Q: A tyrosine juts from one of the target's helices toward the binder's lone strand. The target is UPF0102 protein CSA17_06385, from an unclassified bacterium: MIISSGLPVLCLESMTSSRKGAAGMPTAQEQGRLGEGLARLYLQTQGFRILDTGFRRPGGELDLVASRAEVIAFVEVKTRGARNRTPPEAWVTPLKLSRMRQAARFWIHEHPPRGPVWYRFDVVVIQLNGRDGGLSLRHLPDVR

The starting minibinder has 64 residues: MSVEERLREEFRRVLRALLRNASDEDIEEFVDLLMESAPQFLRNPAKGGGRRAAVEISFRPRRR

Folding the sequences together gives this model.
């Protein structure tokens, strides 16, 4: 059975959900939202205009839709906590790409292009390196 | 305020929330790295005839 000292605080169960992370770190939910914001700002420094965020339709979702010149990029943002060391091959699964393609079909239908446009799928991976404040951002353009 | 200054301020806000133990000096260094990433290496790969290599921007607060 569990080897725990008796904690007298019942409110912890209702208030200690995923909103509290490790000491000095945001929760997983906050990390995801902040990571998406960081990815959006990064893309803007790269000359992209953000056309949409949080686009969801049956069977799929797109974290960001960004355009630059004649390219429209459908972007998946992955934010990984310090304990998660997923290899690069697992950053974009065939199932995830399928969901992105499904959402992209809806998006294109709702936003028909006015001229030549190249559609692609990108991944931005934000890896937190611990409470010491380290972070890396990786941008994988045109993933398959 | 300029577009660049707005982006810097937004980066500061997001990075401070993500990197709660980082000093202001560390945050400014990372903002500088992000702002210095040049658009020229993110050329239009789908149209320009070739896929660009993956981009990585890493920051470690110990100034090593």
């Amino acid at each position: 059975m569990i080897i725990s000292s008796g904690l007298p605080v019942l409110c912890l169960e209702s208030m200690t959900s995923s909103r509290k992370g490790a000491a000095g770190m945001p929760t997983a939910q906050e990390q995801g939202r902040l990571g998406e914001g960081l990815a959006r700002l990064y893309l803007q420094t790269q000359g992209f205009r953000i056309l949409d965020t949080g686009f969801r339709r049956p069977g799929g979702e797109l974290d960001l839709v960004a355009s630059r010149a004649e390219v429209i990029a459908f972007v998946e943002v992955k934010t990984r906590g310090a304990r998660n060391r997923t290899p690069p091959e697992a950053w974009v699964t065939p199932l995830k790409l399928s969901r992105m393609r499904q959402a992209a079909r809806f998006w294109i239908h709702e936003h028909p292009p006015r001229g030549p446009v190249w559609y692609r799928f990108d991944v931005v991976v934000i890896q937190l390196n611990g409470r010491d404040g380290g972070l890396s951002l990786r941008h994988l353009p045109d993933v398959r | 305020m300029s577009v660049e200054e707005r982006l810097r301020e937004e980066f500061r806000r997001v990075l401070r929330a993500l990197l709660r133990n980082a000093s202001d000096e560390d945050i400014e260094e990372f903002v500088d790295l992000l702002m210095e990433s040049a658009p020229q290496f993110l050329r239009n790969p789908a149209k320009g005839g070739g896929r660009r290599a993956a981009v990585e921007i890493s920051f470690r607060p110990r100034r090593r």

How do they meet?

A: All structures and binding effects here are computed, not measured. The binder's first helix covers target L34, L38 and L41. Its strand pairs with target L135, L137 and H139, placing binder I57 against that tyrosine, Y42. Each variant is compared with the parent, the best design so far.

Q: How do F30M, P39K, F41I and R43L alter the interaction?

A: The predicted interaction is essentially unaltered. Binder M30 keeps the contact with target L135, and I41 reaches target Q46, while K39 and L43 give up only glancing contacts.

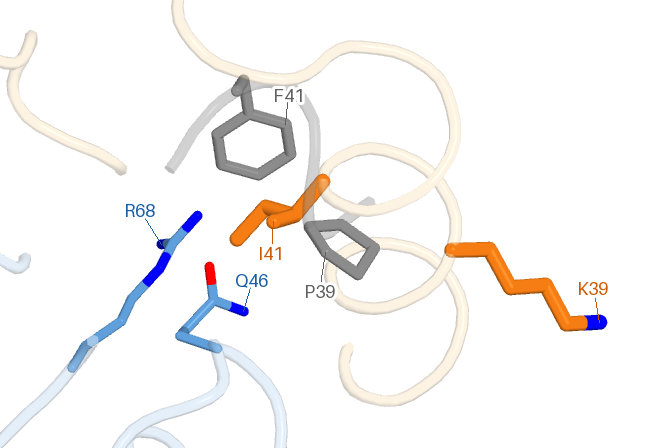
Binder F41I and P39K near target Q46 and R68, with old side chains gray, new ones orange and target residues blue. Each close-up shows one of several predicted models, with close polar atoms joined by dashes; the description keeps to bonds found in a majority of the models.

Q: If we introduce V14E, L15I, E56L and F59Y, should we expect improvement?

A: No, expect a steep decline, with no reliable pose. V14E may put a charge against target L34 and L38, and E56L removes the charge that pairs with target R138, but neither is tested alone.

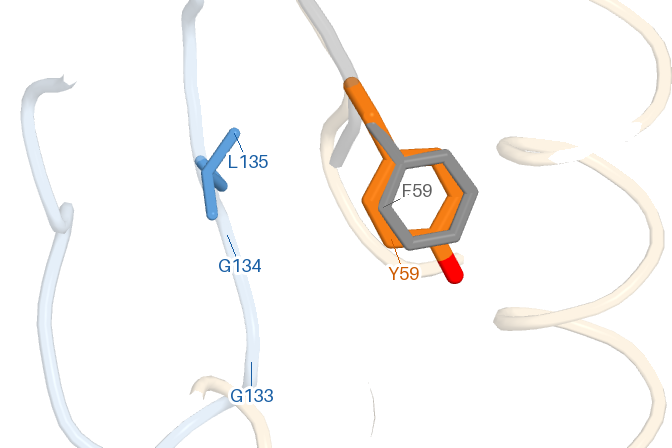
Binder F59Y beside target G133, G134 and L135, laid onto the parent's pose.

Q: With F11L, L34K, A54D and R62W, would binding get stronger?

A: No, predicted binding is far weaker, again without a trustworthy pose. In the parent, binder L34 grazes target L38 and T45, greasy surroundings that might reject lysine. F11L also shrinks a side chain there, so the cause is uncertain.

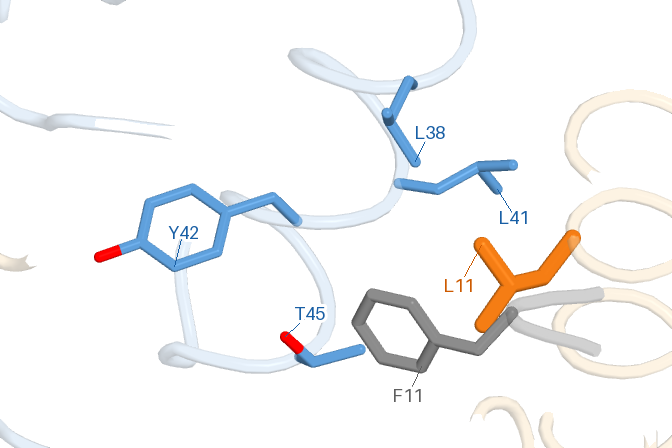
Binder F11L with target L38, L41, Y42 and T45.

Q: What do F30Y, M35Q, P45D and K47R do to the interaction?

A: It is greatly diminished in the prediction, and the binder shifts. Its Y30 leaves target L135 and only brushes G134, while Q35 loses a faint contact with target T45. Both add polarity, which may suit these spots poorly.

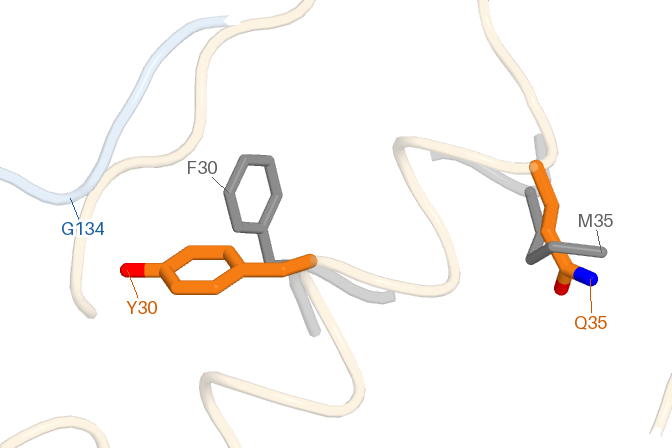
Binder F30Y and M35Q, with target G134.

Q: Should we expect L15M, F30Y, S37I and V55K to help?

A: No, expect a decline. Binder M15 adds target L135 and K55 hydrogen-bonds to target Q46, but I37 cannot make serine's bond to Q46. Y30 again leaves L135, hinting that its hydroxyl is unwelcome.

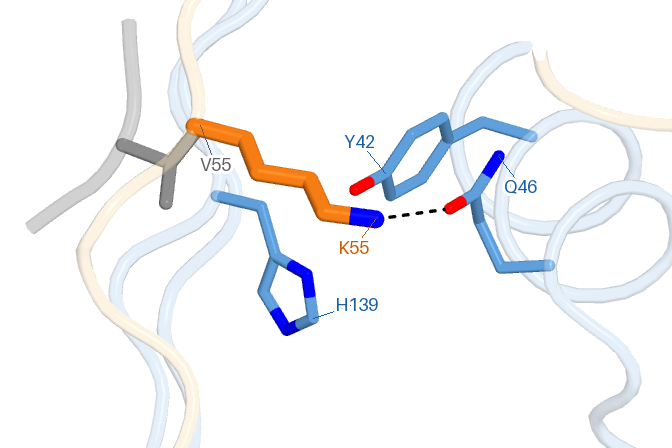
Binder V55K with target Y42, Q46 and H139.

Q: Would a binder carrying A17I, R20A and R62L bind more strongly?

A: No, it is predicted to weaken. Binder I17 adds target P26, but A20 loses arginine's contacts with target G24 and P26 and its salt bridge to E30. That loss plausibly outweighs the gain.

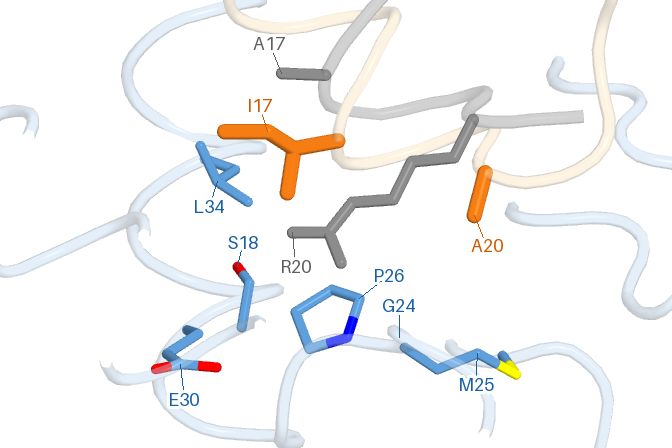
Binder R20A and A17I near target G24, P26, E30 and L34.

Q: How do E10Q, R20P and K47R affect the interaction?

A: They leave it about the same in the model. Salt bridges to target R40 and E30 vanish, so neither looks essential. Binder Q10 still touches target L41, and P20, unlike alanine, rests against target M25 and P26.

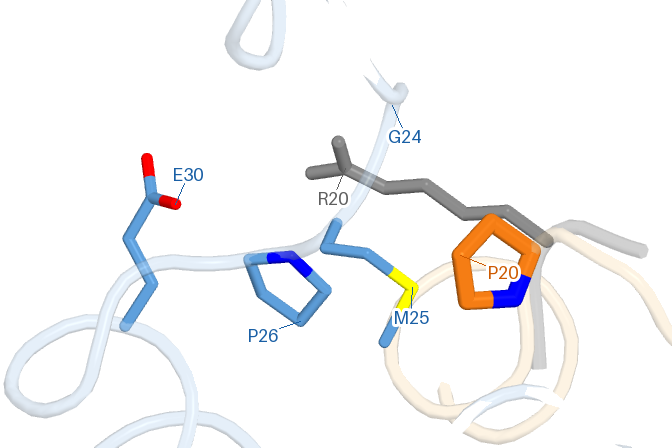
Binder R20P with target G24, M25, P26 and E30.

Q: Should L15I, K47M and S58K improve the binder?

A: No, a decline is expected. The pose moves and binder I15 nearly loses target L38, perhaps because isoleucine branches too close to the backbone. Binder M47 and K58 only skim the target.

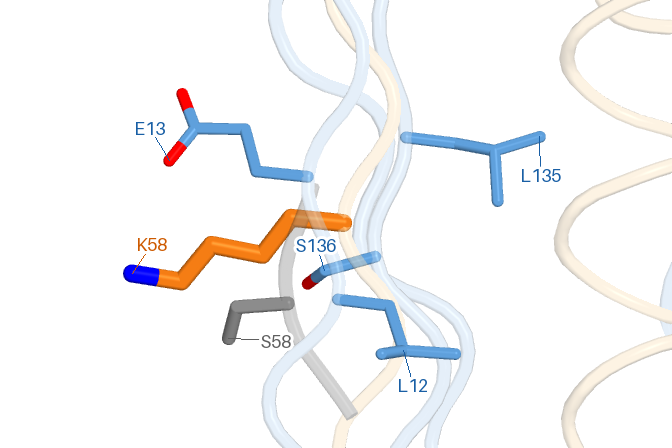
Binder S58K near target L135 and S136.

Q: Would L15F, A17K, R20P and R52P strengthen binding?

A: Yes, predicted binding strengthens, and this becomes the parent. Binder F15 spans target L38 and L135, while F30 lets go of L135. K17 keeps target L34, P20 meets target M25 and P26, and P52 settles against target P141. Broader nonpolar contact may explain the gain, though no change is isolated.

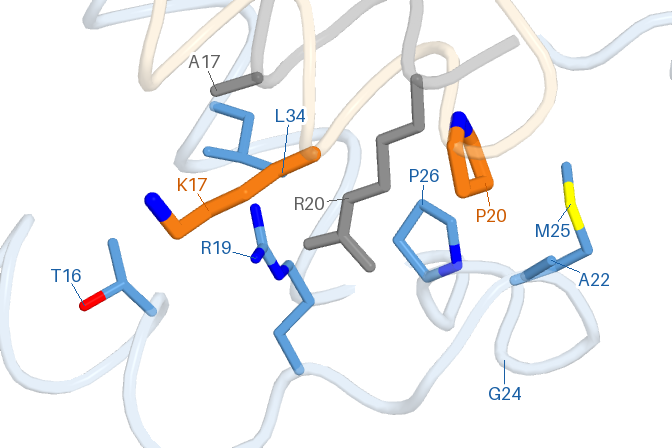
Binder R20P and A17K near target M25, P26 and L34.

Q: How do F11A, A53E and A54P alter the interaction?

A: The predicted interaction is enhanced, and all three carry forward. Binder A11 gives up phenylalanine's hold on target L38, L41 and T45, but M35 now reaches T45. P54 lies against target L140, while E53 only grazes P141. Proline may steady the approach to the strand, and the ring at 11 may be redundant beside F15.

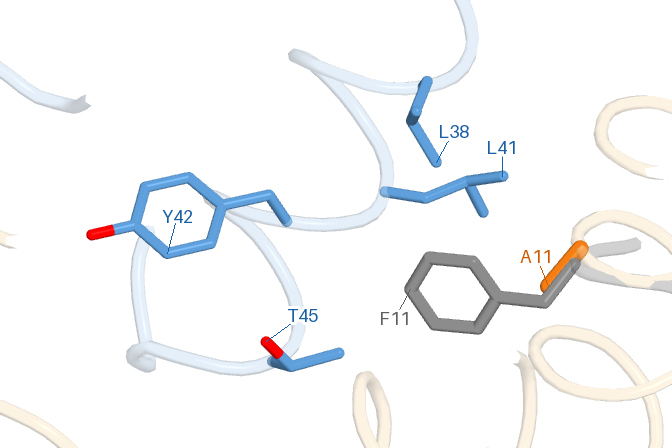
Binder F11A with target L38, L41, Y42 and T45.

Q: If we introduce M35V, F41A and L42A, should we expect improvement?

A: No, expect no meaningful difference. Binder V35 loosens from target T45, and A42 from target R68 and V71. Binder V14 regains target L34, and a backbone hydrogen bond to T45 appears, possibly compensating.

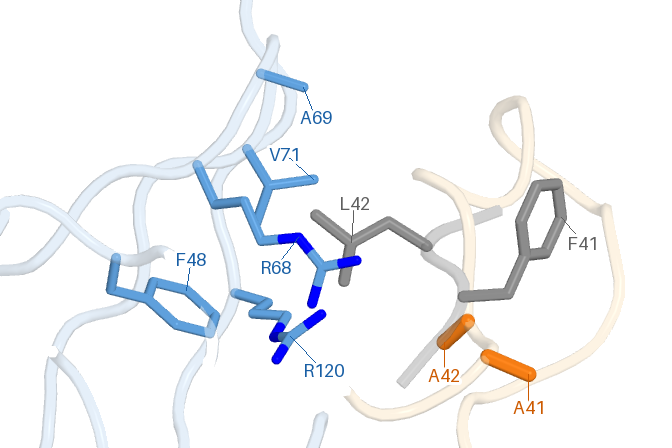
Binder L42A and F41A near target R68 and V71.

Q: Would binding be stronger with L7F, E10D, F15M and S37D?

A: No, it is predicted to be much weaker, and the pose shifts. Binder F7 adds target L41 and T45, and M15 keeps both of its leucine contacts. However, the shorter D10 misses target R40, and D37 loses target Q46. The bulky ring might displace the helix.

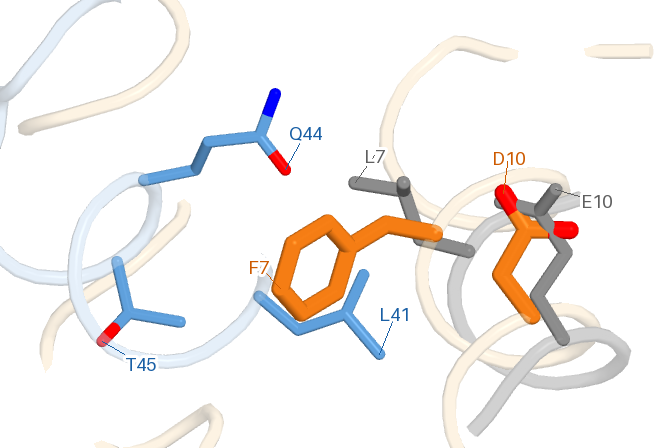
Binder L7F and E10D with target L41, Q44 and T45.

Q: What do K17R, L34F and F41A do to the interaction?

A: The modelled interaction hardly differs. Binder R17 keeps target L34. Binder F34 extends from target Y42 to L38, L41 and T45, but binder L18 loses L38 and S37 loses its bond to target Q46, suggesting an even trade.

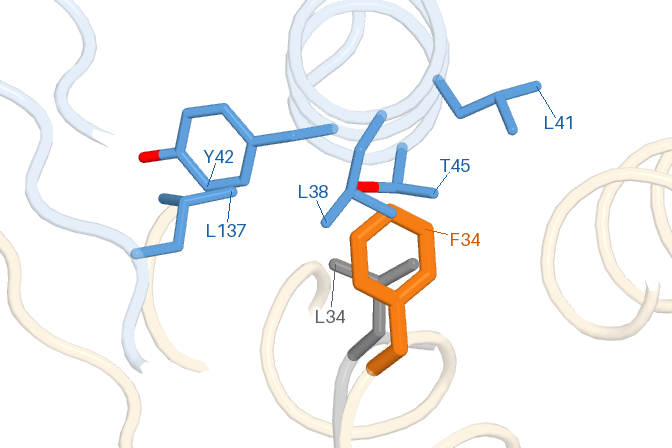
Binder L34F with target L38, L41, Y42 and T45.

Q: Should we expect gains from N21D, L42A and E56T?

A: No, expect much the same. Binder T56 drops the salt bridge to target R138 and A42 leaves target R68 and V71. Binder D21 and R51 form salt bridges with target R131 and D142, which may offset this.

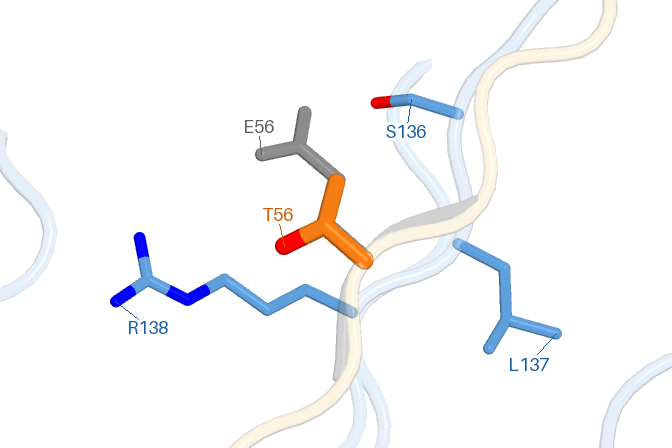
Binder E56T with target S136, L137 and R138.

Q: Would R51Y, E56N, I57Q and R60A tighten binding?

A: No, predicted binding weakens. Binder Y51 loses target D142, and Q57 keeps its backbone pairing but leaves target Y42. Since threonine is tolerated at 56, these losses seem likelier causes than the missing R138 salt bridge.

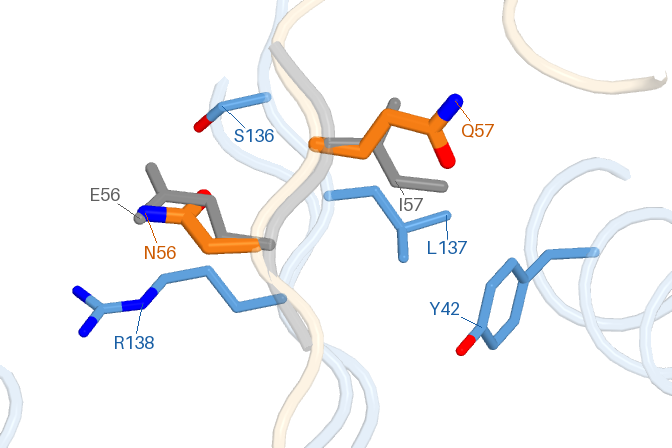
Binder I57Q and E56N near target Y42, L137 and R138.

Q: How do A11G, L18H, P20E and A38M alter the interaction?

A: It is sharply diminished in the prediction, although binder M38 gains target T45. Binder H18 trades target L34, L38 and L135 for R33, and E20 leaves target M25 and P26. Polar side chains probably serve these greasy surfaces badly, and glycine may loosen the helix.

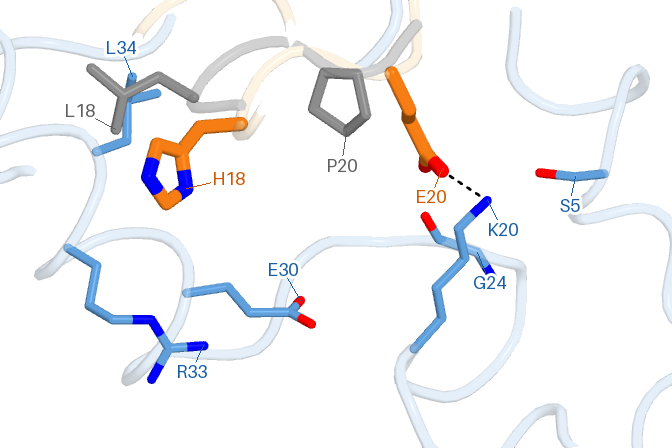
Binder L18H and P20E near target E30, R33 and L34.

Q: Should L34F, E56T and S58I bring an improvement?

A: No, expect little difference. Binder F34 again broadens its contacts while L18 loses target L38 and S37 its bond to target Q46. Salt bridges to target R138 and R40 go, and binder I58 remains peripheral.

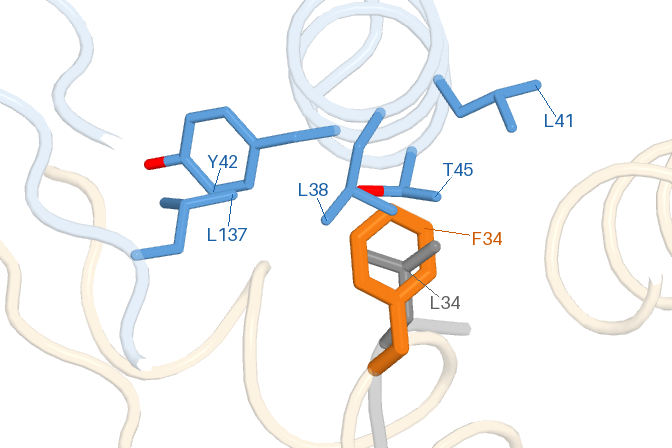
Binder L34F with target L38, L41, Y42 and T45.

Q: Would N21D, A22Q and E29D make binding stronger?

A: No, predicted binding stays about level. Binder Q22 hydrogen-bonds to the backbone of target G134, but L18 loses target L135. D29 has no lasting contact, and D21 forms no salt bridge this time.

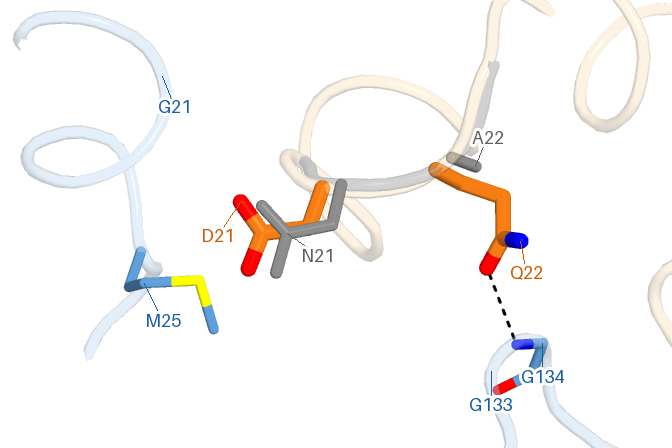
Binder N21D and A22Q near target M25, G133 and G134.

Q: How do E10R, L19F and A46R affect the interaction?

A: It is greatly diminished in the model. Binder R10 hydrogen-bonds to target Q44 but sits near the like charge of R40, and F19 loses target G134. The pose shifts, with binder F15 and L18 both leaving target L38. Since glutamine is tolerated at 10, repulsion is a likelier contributor than the lost salt bridge.

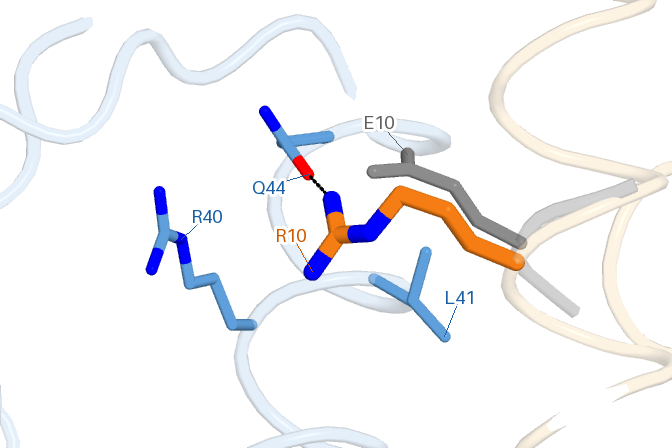
Binder E10R with target R40, L41 and Q44.

Q: Which design is best overall?

A: The best predicted binder, with a confidently modelled interface, carries F11A, L15F, A17K, R20P, R52P, A53E and A54P: MSVEERLREEARRVFRKLLPNASDEDIEEFVDLLMESAPQFLRNPAKGGGRPEPVEISFRPRRR

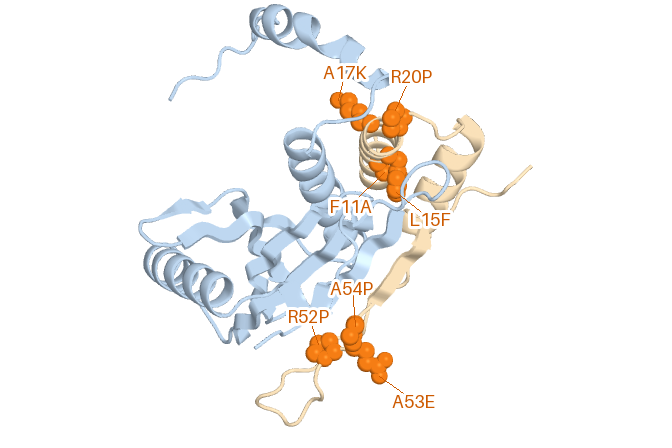
The final complex, with the target pale blue, the binder pale orange and side chains that differ from the start as orange spheres.

Q: What does this target want from a binder?

A: The predictions favor nonpolar cover for target L34, L38, L41 and L135, supplied by binder V14, F15, L18 and L19, with alanine sufficient at 11 in that setting. They favor backbone pairing through binder 55, 57 and 59, and hydrophobic side chains at 34 and 57 against target Y42. Prolines at binder 20, 52 and 54 suit target P26, P141 and L140, while S37 and R51 offer hydrogen bonds to target Q46 and D142.

Salt bridges to target E30, R40 and R138 each appear dispensable. Though changes never come singly, the predictions argue against polar side chains at binder 14, 18, 34 and 57, isoleucine at 15, tyrosine at 30, and a positive charge facing target R40.